# Reading an antibody interface with an Sm domain, swap by swap

Target, a eukaryotic Sm domain-containing protein: MSAEDKVNSEFIASVYGKPVIIGLFTGVIYKGILGSLDGFLNVVLEQAEEYNDGKFVARFNDCFLRGNNIMYIAPNDEI

Starting antibody Fv: VH: QVQLQQSGPELEKPGASVKISCKASGYNFTSGEFNWVKQSHGKSLEWIGLIHPELDFASYNQKFRGKATLTVDKSSSTAYMDLLSLTSEDSAVYFCARDSDDEPGYAYWGSGTPVTVSS VL: DIELTQSPAIMSASPGEKVTMTCSASSSVLDIHWYQQKSGTSPKRWIYDTSNLASGVPGRFSGSGSGNSYSLTISSVEAEDDATYYCQQLLTVPYTFGSGTKVEIK

Computed backbone of the complex, before any changes:
Amino acid sequence: MSAEDKVNSEFIASVYGKPVIIGLFTGVIYKGILGSLDGFLNVVLEQAEEYNDGKFVARFNDCFLRGNNIMYIAPNDEI
Amino acid sequence: QVQLQQSGPELEKPGASVKISCKASGYNFTSGEFNWVKQSHGKSLEWIGLIHPELDFASYNQKFRGKATLTVDKSSSTAYMDLLSLTSEDSAVYFCARDSDDEPGYAYWGSGTPVTVSS
Amino acid sequence: DIELTQSPAIMSASPGEKVTMTCSASSSVLDIHWYQQKSGTSPKRWIYDTSNLASGVPGRFSGSGSGNSYSLTISSVEAEDDATYYCQQLLTVPYTFGSGTKVEIK
């Protein structure tokens, strides 16, 4: 297990089941509950809300986000 | 060598169901998603959905919810798609596909499973 | 859903001609992936991440674009390029393909 794999596991544990904000490289934002995340940073986000240019676009019970499109994952402190 | 081996052609009656298989070899079965794609004769490609074995998650194109069901058998490295309540509009070639670990886009495609639904 | 519109639907070219086809997205995407499909076969990944040639793809192929406008160019077509080319976005589900550009080599 590489050092990167160990760090990713600790990061996953710290955000599992918690509210997060996920920013895509397009500037689109997703807010929701982090359901799962794999070693390639593919994410399943629960109760997700999509925002484009600060404007609400859609809500999903769950959604799958490919890791290569994700710029950042951050805790959503509002929750 | 990476291979996706699909089950053979199917000829079915309206109202029947069919189960199509896609066996992966030369690749870590659990380390990514399997995608399913429909191609009707002379038509473009339609994404049906994906299943991610490690995340135990499936996502469907809304058009195919209730029509297609995606499952995996990790012990045999095989992904499955069930097509339910077949009609003539389900006649198509069905592909499974995956990207490589570090390059996006579907690098690996099965040979396709033709499904013909008699009228 | 992100709709991908390919143009032209069909084109003819003689060996040695330059060919350009386009893929237009209904909203911004990060990258477009291209597939070549010959009749009766599976699609083959041709260009990924807009401009990277897949392994084994001849250097006469190139891809470019950004935002919601992308293209695939063949600098000097050859008979083996006779195929249909599809673009795809992998930004958001449902993933979508363009309707294809059929290139016929005379």
């Amino acid at each position: 297990m590489s050092a990167e794999d160990k760090v990713n596991s600790e990061f996953i544990a710290s955000v599992y089941g918690k509210p997060v904000i996920i920013g895509l490289f397009t500037g689109v934002i997703y807010k929701g509950i982090l359901g799962s995340l794999d070693g390639f940073l593919n994410v399943v986000l629960e109760q997700a809300e999509e925002y484009n240019d600060g404007k609400f676009v859609a809500r999903f019970n769950d959604c799958f986000l490919r890791g290569n499109n994700i710029m950042y994952i951050a805790p959503n402190d509002e929750i | 060598q990476v291979q996706l081996q699909q089950s053979g052609p199917e000829l079915e009656k309206p109202g029947a169901s069919v189960k199509i298989s896609c066996k992966a070899s030369g690749y870590n079965f659990t380390s990514g998603e399997f995608n399913w794609v429909k191609q009707s004769h002379g038509k473009s490609l339609e994404w049906i959905g994906l299943i991610h074995p490690e995340l135990d998650f499936a996502s469907y194109n809304q058009k195919f919810r209730g029509k297609a069901t995606l499952t995996v058998d990790k012990s045999s490295s095989t992904a499955y798609m069930d097509l339910l309540s077949l009609t003539s509009e389900d006649s198509a070639v069905y592909f499974c596909a995956r990207d490589s670990d570090d390059e996006p886009g579907y690098a690996y495609w099965g040979s396709g499973t033709p499904v013909t639904v008699s009228s | 859903d992100i709709e991908l519109t390919q143009s032209p639907a069909i084109m003819s070219a003689s060996p040695g001609e330059k060919v350009t086809m386009t893929c237009s997205a209904s909203s911004s995407v990060l990258d477009i992936h291209w597939y070549q499909q010959k009749s009766g076969t599976s699609p083959k990944r041709w260009i990924y991440d807009t401009s990277n040639l897949a392994s084994g793809v001849p250097g006469r192929f190139s891809g470019s674009g950004s935002g919601n406008s992308y293209s695939l160019t063949i600098s000097s077509v050859e008979a083996e390029d006779d195929a249909t080319y599809y673009c795809q976005q992998l930004l958001t589900v449902p993933y979508t393909f363009g309707s294809g550009t059929k290139v016929e080599i005379k």

The antibody's heavy-chain (HC) loops sit against target strands carrying Asp38, Val44, Asp62 and Phe64, and reach Phe40. Its light-chain (LC) loops meet Phe25, Thr26 and Asn69. Both chains contact Arg66.

Antibody residues are marked HC or LC and numbered sequentially along each chain; unmarked residues are the target's. All structures and binding effects here are computed, not measured, and may be mistaken. Each variant is compared with the parent, the best design so far, and its swaps carry forward only if it replaces that parent.

## 1. Two contact leucines

The swaps are HC Leu55Pro and LC Leu30Arg. HC Leu55 rests on Ser36, Leu37 and Asp38, and LC Leu30 on Phe25, Thr26 and Asn69. Predicted binding is reduced.

The proline only grazes Ser36. The arginine keeps Phe25 and hydrogen-bonds to the Asn68 backbone, but leaves Thr26 and Asn69. Lost packing on either chain could be responsible.

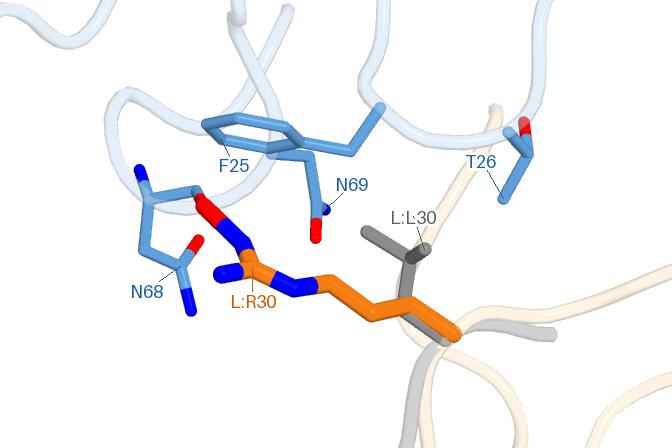
LC Leu30Arg near Phe25, Thr26, Asn68 and Asn69, with the old side chain gray, the new one orange and target residues blue. These views use one predicted model apiece and draw its polar contacts as dashes; only those that persist from model to model count as bonds in the text.

## 2. CDR-H2 beside Asp38

HC His52Asn replaces a histidine that hydrogen-bonds to Asp38 and lies against Phe64. The variant is predicted to bind about the same, so the parent stays.

Asparagine keeps the hydrogen bond but loses Phe64. HC Glu33 trades its Arg66 salt bridge for a hydrogen bond to Asn42, close to the like-charged Asp38. Gains and losses may cancel.

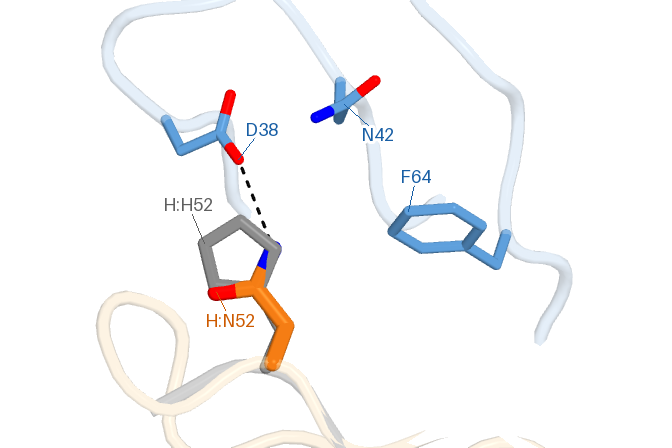
HC His52Asn with Asp38, Asn42 and Phe64.

## 3. CDR-H2 and CDR-H3

HC Phe57Tyr comes with HC Glu103Asp. The phenylalanine covers Val44, Asp62 and Phe64, while the glutamate has no lasting contact. The modelled complex is tighter, and this becomes the parent.

Tyrosine preserves the packing and adds a hydrogen bond to Asp62; HC Asp103 still makes no regular contact. The new bond may help, but the two swaps aren't tested separately.

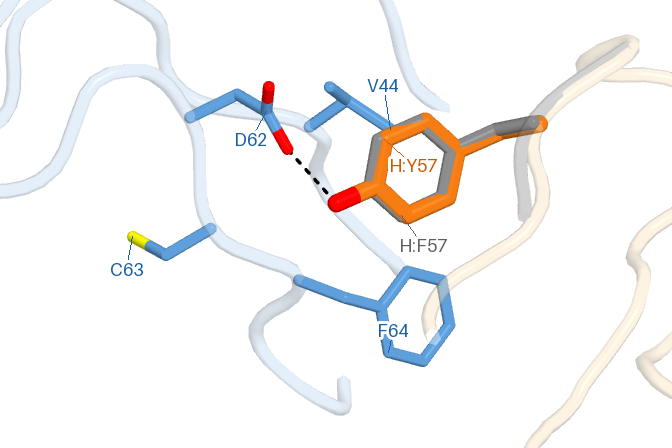
HC Phe57Tyr with Val44, Asp62, Cys63 and Phe64.

## 4. Changes across both chains

This variant combines HC Leu50Phe, HC Pro104Leu, LC Leu30Glu and LC Thr92Ala. HC Leu50 contacts Phe64, and LC Leu30 contacts Phe25, Thr26 and Asn69. HC Pro104 brushes Arg66 and Asn68, and LC Thr92 brushes Tyr30. Expect a large loss in affinity.

HC Phe50 still meets Phe64, and HC Asp103 even gains an Arg66 salt bridge. However, LC Glu30 retains only Phe25. Reduced packing there, or a CDR-H3 reshaped without its proline, might outweigh the gain.

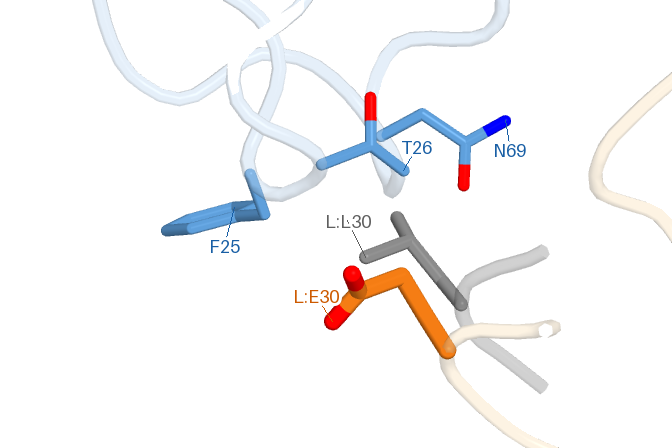
LC Leu30Glu with Phe25, Thr26 and Asn69.

## 5. Packing positions in three loops

Here we have HC Leu55Ile, HC Tyr57Asp, HC Asp101Pro and LC Leu30Glu. The old residues touch, respectively, Ser36 through Asp38; Val44, Asp62 and Phe64; Phe40; and Phe25, Thr26 and Asn69. Together the swaps greatly weaken predicted binding.

No reliable bound arrangement emerges, so new contacts can't be read. Replacing a ring with a carboxylate beside Asp62 is one plausible problem.

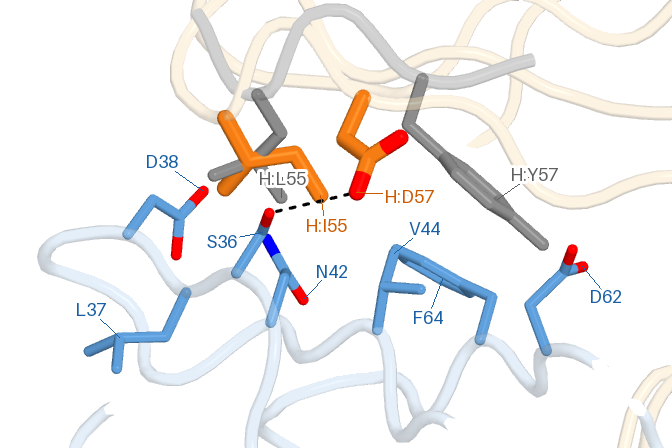
HC Leu55Ile and HC Tyr57Asp with Ser36, Leu37, Asp38, Val44, Asp62 and Phe64.

## 6. Around Phe40 and Phe64

The swaps are HC Ser31Arg, HC Tyr57Phe, HC Asp101Tyr and LC Val93Ala. HC Ser31 skims Phe40, HC Asp101 presses against it, and LC Val93 has no persistent contact. HC Tyr57 holds Val44, Asp62 and Phe64. Computed binding improves, giving a new parent.

HC Tyr101 spans Phe40, Gly67 and Asn68 and hydrogen-bonds to Asn68 through backbone. A ring should suit Phe40 better than a carboxylate, though no swap is isolated. HC Phe57 gives up the Asp62 hydrogen bond but adds Cys63. Elsewhere, HC Leu55 reaches Asn42, LC Leu90 gains a backbone hydrogen bond to Arg66, and HC Glu33 loses its salt bridge.

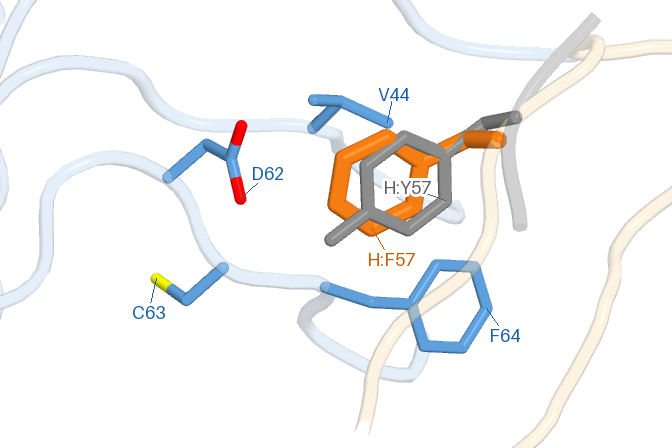
HC Tyr57Phe with Val44, Asp62, Cys63 and Phe64.

## 7. HC position 52 in a new background

HC His52Asn returns, with the histidine still bonded to Asp38 and touching Phe64. The interface is predicted to bind better, and the swap joins the parent.

This time asparagine keeps both contacts. HC Glu33 again gains Asn42 while nearing Asp38, but now has no salt bridge to lose. That may explain the difference from variant 2, and it shows why a neutral swap can deserve retesting.

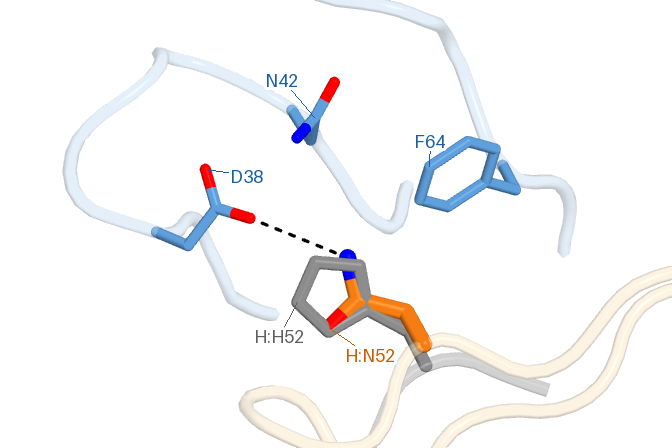
HC His52Asn with Asp38, Asn42 and Phe64.

## 8. The tip of CDR-H2

HC Leu55Tyr alone replaces the leucine lying against Leu37, Asp38 and Asn42. The complex is predicted to be far less tight.

The model finds no dependable placement for the antibody. The ring may be too bulky here, and since the proline and isoleucine variants also lost ground, leucine's particular shape may matter.

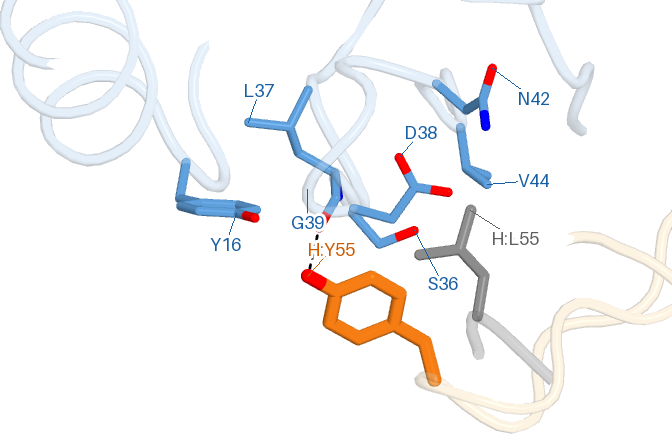
HC Leu55Tyr with Tyr16, Ser36, Leu37, Asp38, Gly39, Asn42 and Val44.

## 9. CDR-L1 and CDR-L3

The swaps are LC Ser27Phe, LC Leu30Val, LC Leu90Trp and LC Leu91Gly. LC Ser27 grazes Asn52, and LC Leu30 covers Phe25 and Thr26. LC Leu90 holds Arg66 and LC Leu91 touches Leu24, Thr26 and Asn69; both make backbone hydrogen bonds to Asn69. Modelled affinity falls sharply.

Those Asn69 bonds survive, but glycine has no side chain to supply the packing. LC Trp90 loses the backbone bond to Arg66, and HC Tyr101 loses its bond to Asn68. The cost is probably shared.

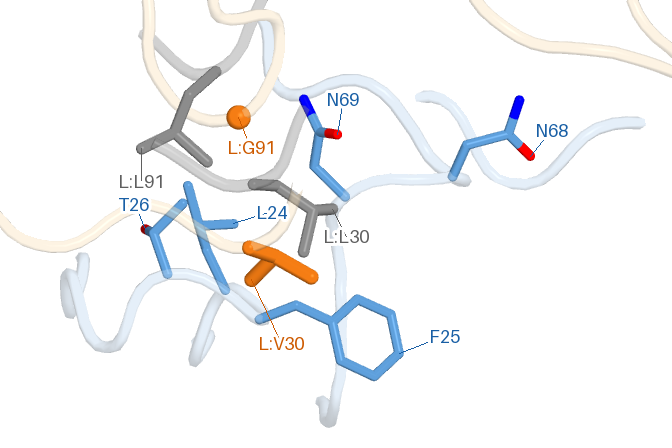
LC Leu91Gly and LC Leu30Val with Leu24, Phe25, Thr26, Asn68 and Asn69.

## 10. Three leucines and a tyrosine

HC Leu55Gln, LC Leu30Ser, LC Leu91Tyr and LC Tyr95Gly arrive together. HC Leu55 touches Leu37, Asp38 and Asn42, the LC leucines cover Leu24 through Thr26 and Asn69, and LC Tyr95 lies against Arg66. The combination severely weakens predicted binding.

The bound geometry is too uncertain to interpret. Disturbing packing on both chains at once likely leaves too little support.

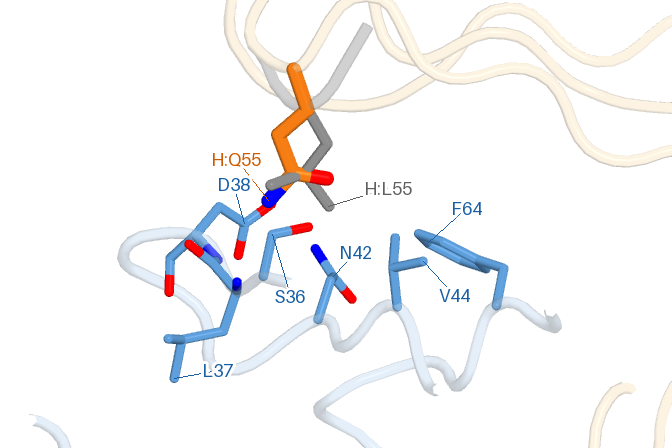
HC Leu55Gln, overlaid on the parent's pose, with Ser36, Leu37, Asp38, Asn42, Val44 and Phe64.

## 11. Around Arg66

This variant carries HC Asn52His, LC Leu30Gln, LC Leu90Trp and LC Tyr95Asp. HC Asn52 contacts Asp38 and Phe64, LC Leu30 contacts Phe25 and Thr26, and LC Leu90 and LC Tyr95 flank Arg66. Computed binding is much reduced.

LC Asp95 and HC Glu33 both form salt bridges with Arg66, but HC Glu33 leaves Asn42 and Phe64, and LC Gln30 leaves Thr26. Extra charge pairs apparently don't compensate, perhaps because they cost water contacts to form.

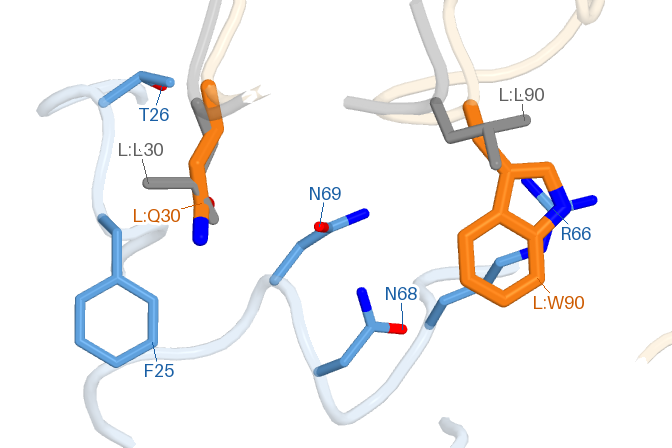
LC Leu90Trp and LC Leu30Gln with Phe25, Thr26, Arg66, Asn68 and Asn69.

## 12. Conservative swaps in CDR-L3

LC Leu91Met and LC Tyr95Phe alter the residues against Leu24, Thr26 and Asn69, and against Arg66, respectively. The variant is predicted to bind worse.

Both replacements keep their contacts, so nothing local explains it. HC Asn52 loses Phe64 and HC Phe57 loses Cys63, suggesting a small shift across the interface.

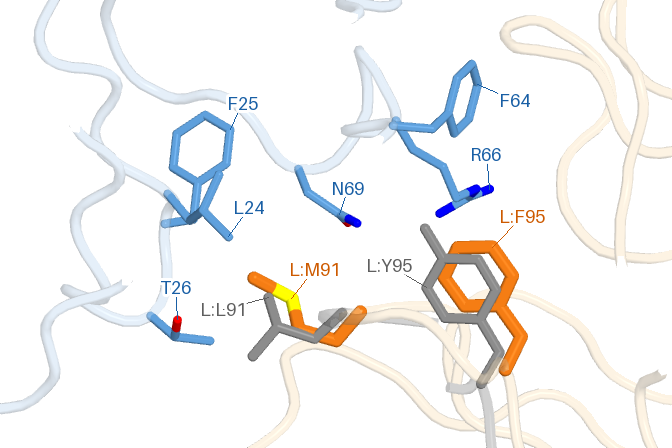
LC Leu91Met and LC Tyr95Phe with Leu24, Phe25, Thr26, Phe64, Arg66 and Asn69.

## 13. Polar heavy-chain positions

The swaps are HC Glu33Met, HC Asn52Thr, HC Asp99Glu and HC Ser100Tyr. HC Glu33 and HC Asn52 hydrogen-bond to Asn42 and Asp38, respectively, and both touch Phe64. HC Asp99 pairs with Arg66, and HC Ser100 skims Asn68. The modelled complex is much looser.

Phe64 packing and the salt bridge persist, but both hydrogen bonds disappear, as does HC Tyr101's bond to Asn68. Those losses seem to outweigh relieving the repulsion between HC Glu33 and Asp38.

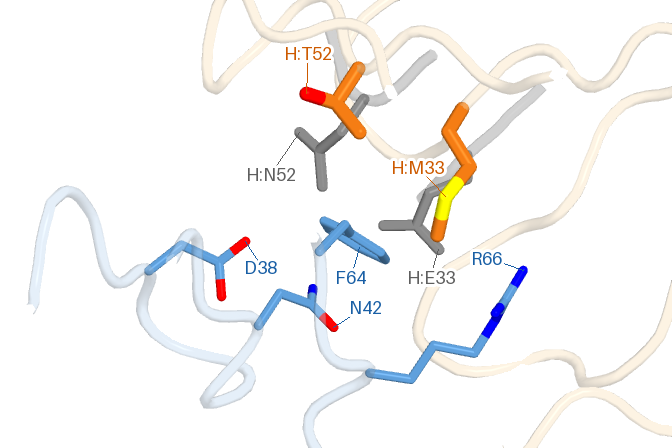
HC Glu33Met and HC Asn52Thr with Asp38, Asn42, Phe64 and Arg66.

## 14. The CDR-H3 proline

HC Pro104Phe replaces a residue in only glancing contact with Arg66. Predicted affinity drops steeply.

The ring reaches Asn68, yet HC Asn52 loses Phe64, HC Leu55 loses Asn42 and HC Phe57 loses Cys63. Proline probably holds the loop in a useful shape, which would also fit variant 4.

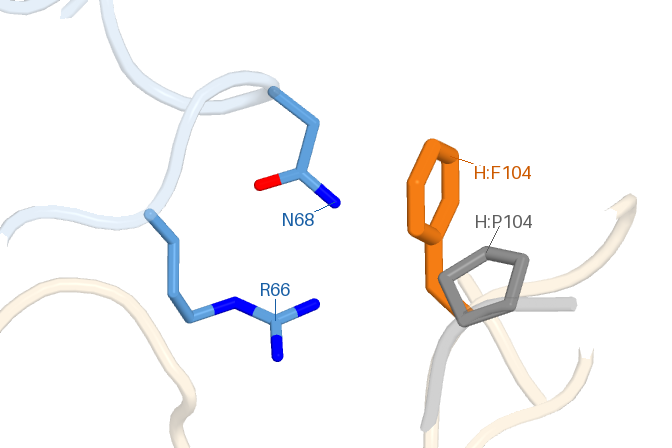
HC Pro104Phe with Arg66 and Asn68.

## 15. A ring and a glycine

HC Phe57His comes with HC Gly105Arg. The phenylalanine covers Val44 and Asp62 through Phe64, while the glycine just brushes Arg66. The pair weakens computed binding substantially.

Histidine loses Cys63, the new arginine puts positive charge beside Arg66, and HC Tyr101 loses its Asn68 bond. Repulsion and loop distortion are plausible causes, though histidine may contribute.

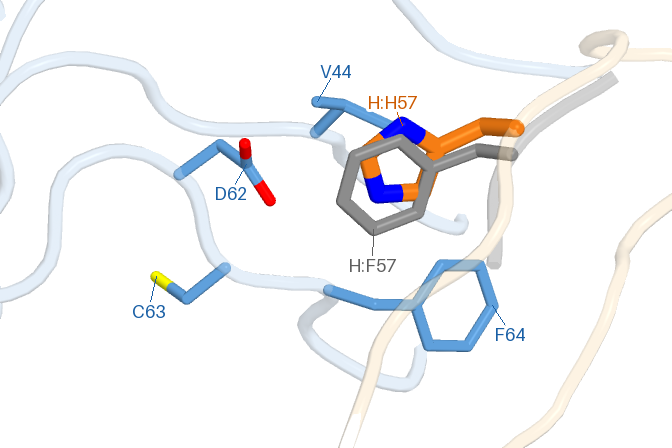
HC Phe57His with Val44, Asp62, Cys63 and Phe64.

## 16. An acid and a ring in CDR-H2

HC Glu54Gln changes an acid lying against the like-charged Asp38, and HC Phe57Trp enlarges the ring on Val44 and Asp62 through Phe64. Predicted binding is greatly reduced.

No trustworthy pose results. Removing a like charge would ordinarily help, so tryptophan's bulk is the likelier suspect, but neither swap is tested alone.

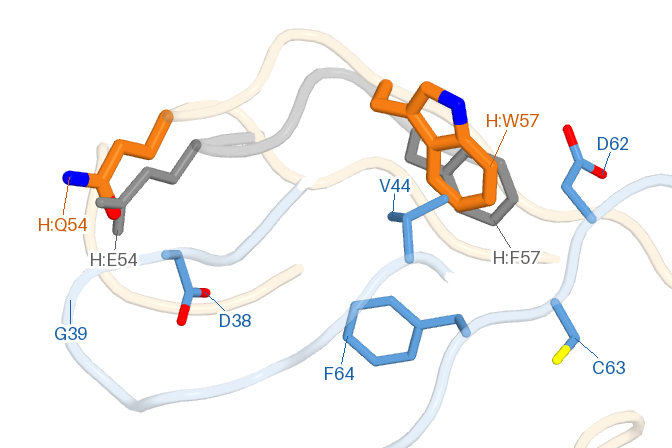
HC Phe57Trp and HC Glu54Gln with Asp38, Gly39, Val44, Asp62, Cys63 and Phe64.

## What this target wants

The best design is variant 7, predicted to bind far better than the start, with a confidently modelled interface. It carries HC Ser31Arg, HC His52Asn, HC Asp101Tyr, HC Glu103Asp and LC Val93Ala.

Final sequences: VH: QVQLQQSGPELEKPGASVKISCKASGYNFTRGEFNWVKQSHGKSLEWIGLINPELDFASYNQKFRGKATLTVDKSSSTAYMDLLSLTSEDSAVYFCARDSYDDPGYAYWGSGTPVTVSS VL: DIELTQSPAIMSASPGEKVTMTCSASSSVLDIHWYQQKSGTSPKRWIYDTSNLASGVPGRFSGSGSGNSYSLTISSVEAEDDATYYCQQLLTAPYTFGSGTKVEIK

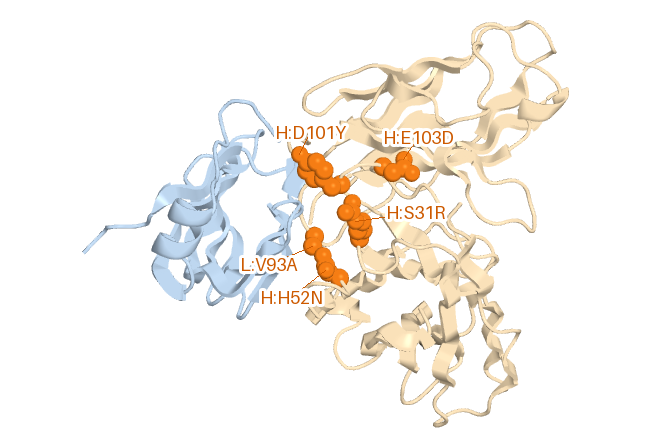
The final complex, with the target pale blue, the antibody pale orange and side chains that differ from the start as orange spheres.

The predictions favor leucine at HC 55 against Leu37, Asp38 and Asn42, and phenylalanine or tyrosine at HC 57 over Val44 and Phe64, with HC Leu50 alongside. They favor hydrogen-bonding partners for Asp38 and Asn42, supplied by HC Asn52 and HC Glu33, and a tyrosine at HC 101 bridging Phe40 and Asn68. Arg66 is held by HC Asp99's salt bridge, LC Leu90 and LC Tyr95, while LC Leu30 and LC Leu91 cover Leu24 through Thr26.

The clearest things to avoid are tyrosine at HC 55 and phenylalanine in place of HC Pro104, each costly on its own in the models. Combined swaps also argue, less directly, against positive charge beside Arg66, polar replacements for LC Leu30, and trading packing for extra salt bridges.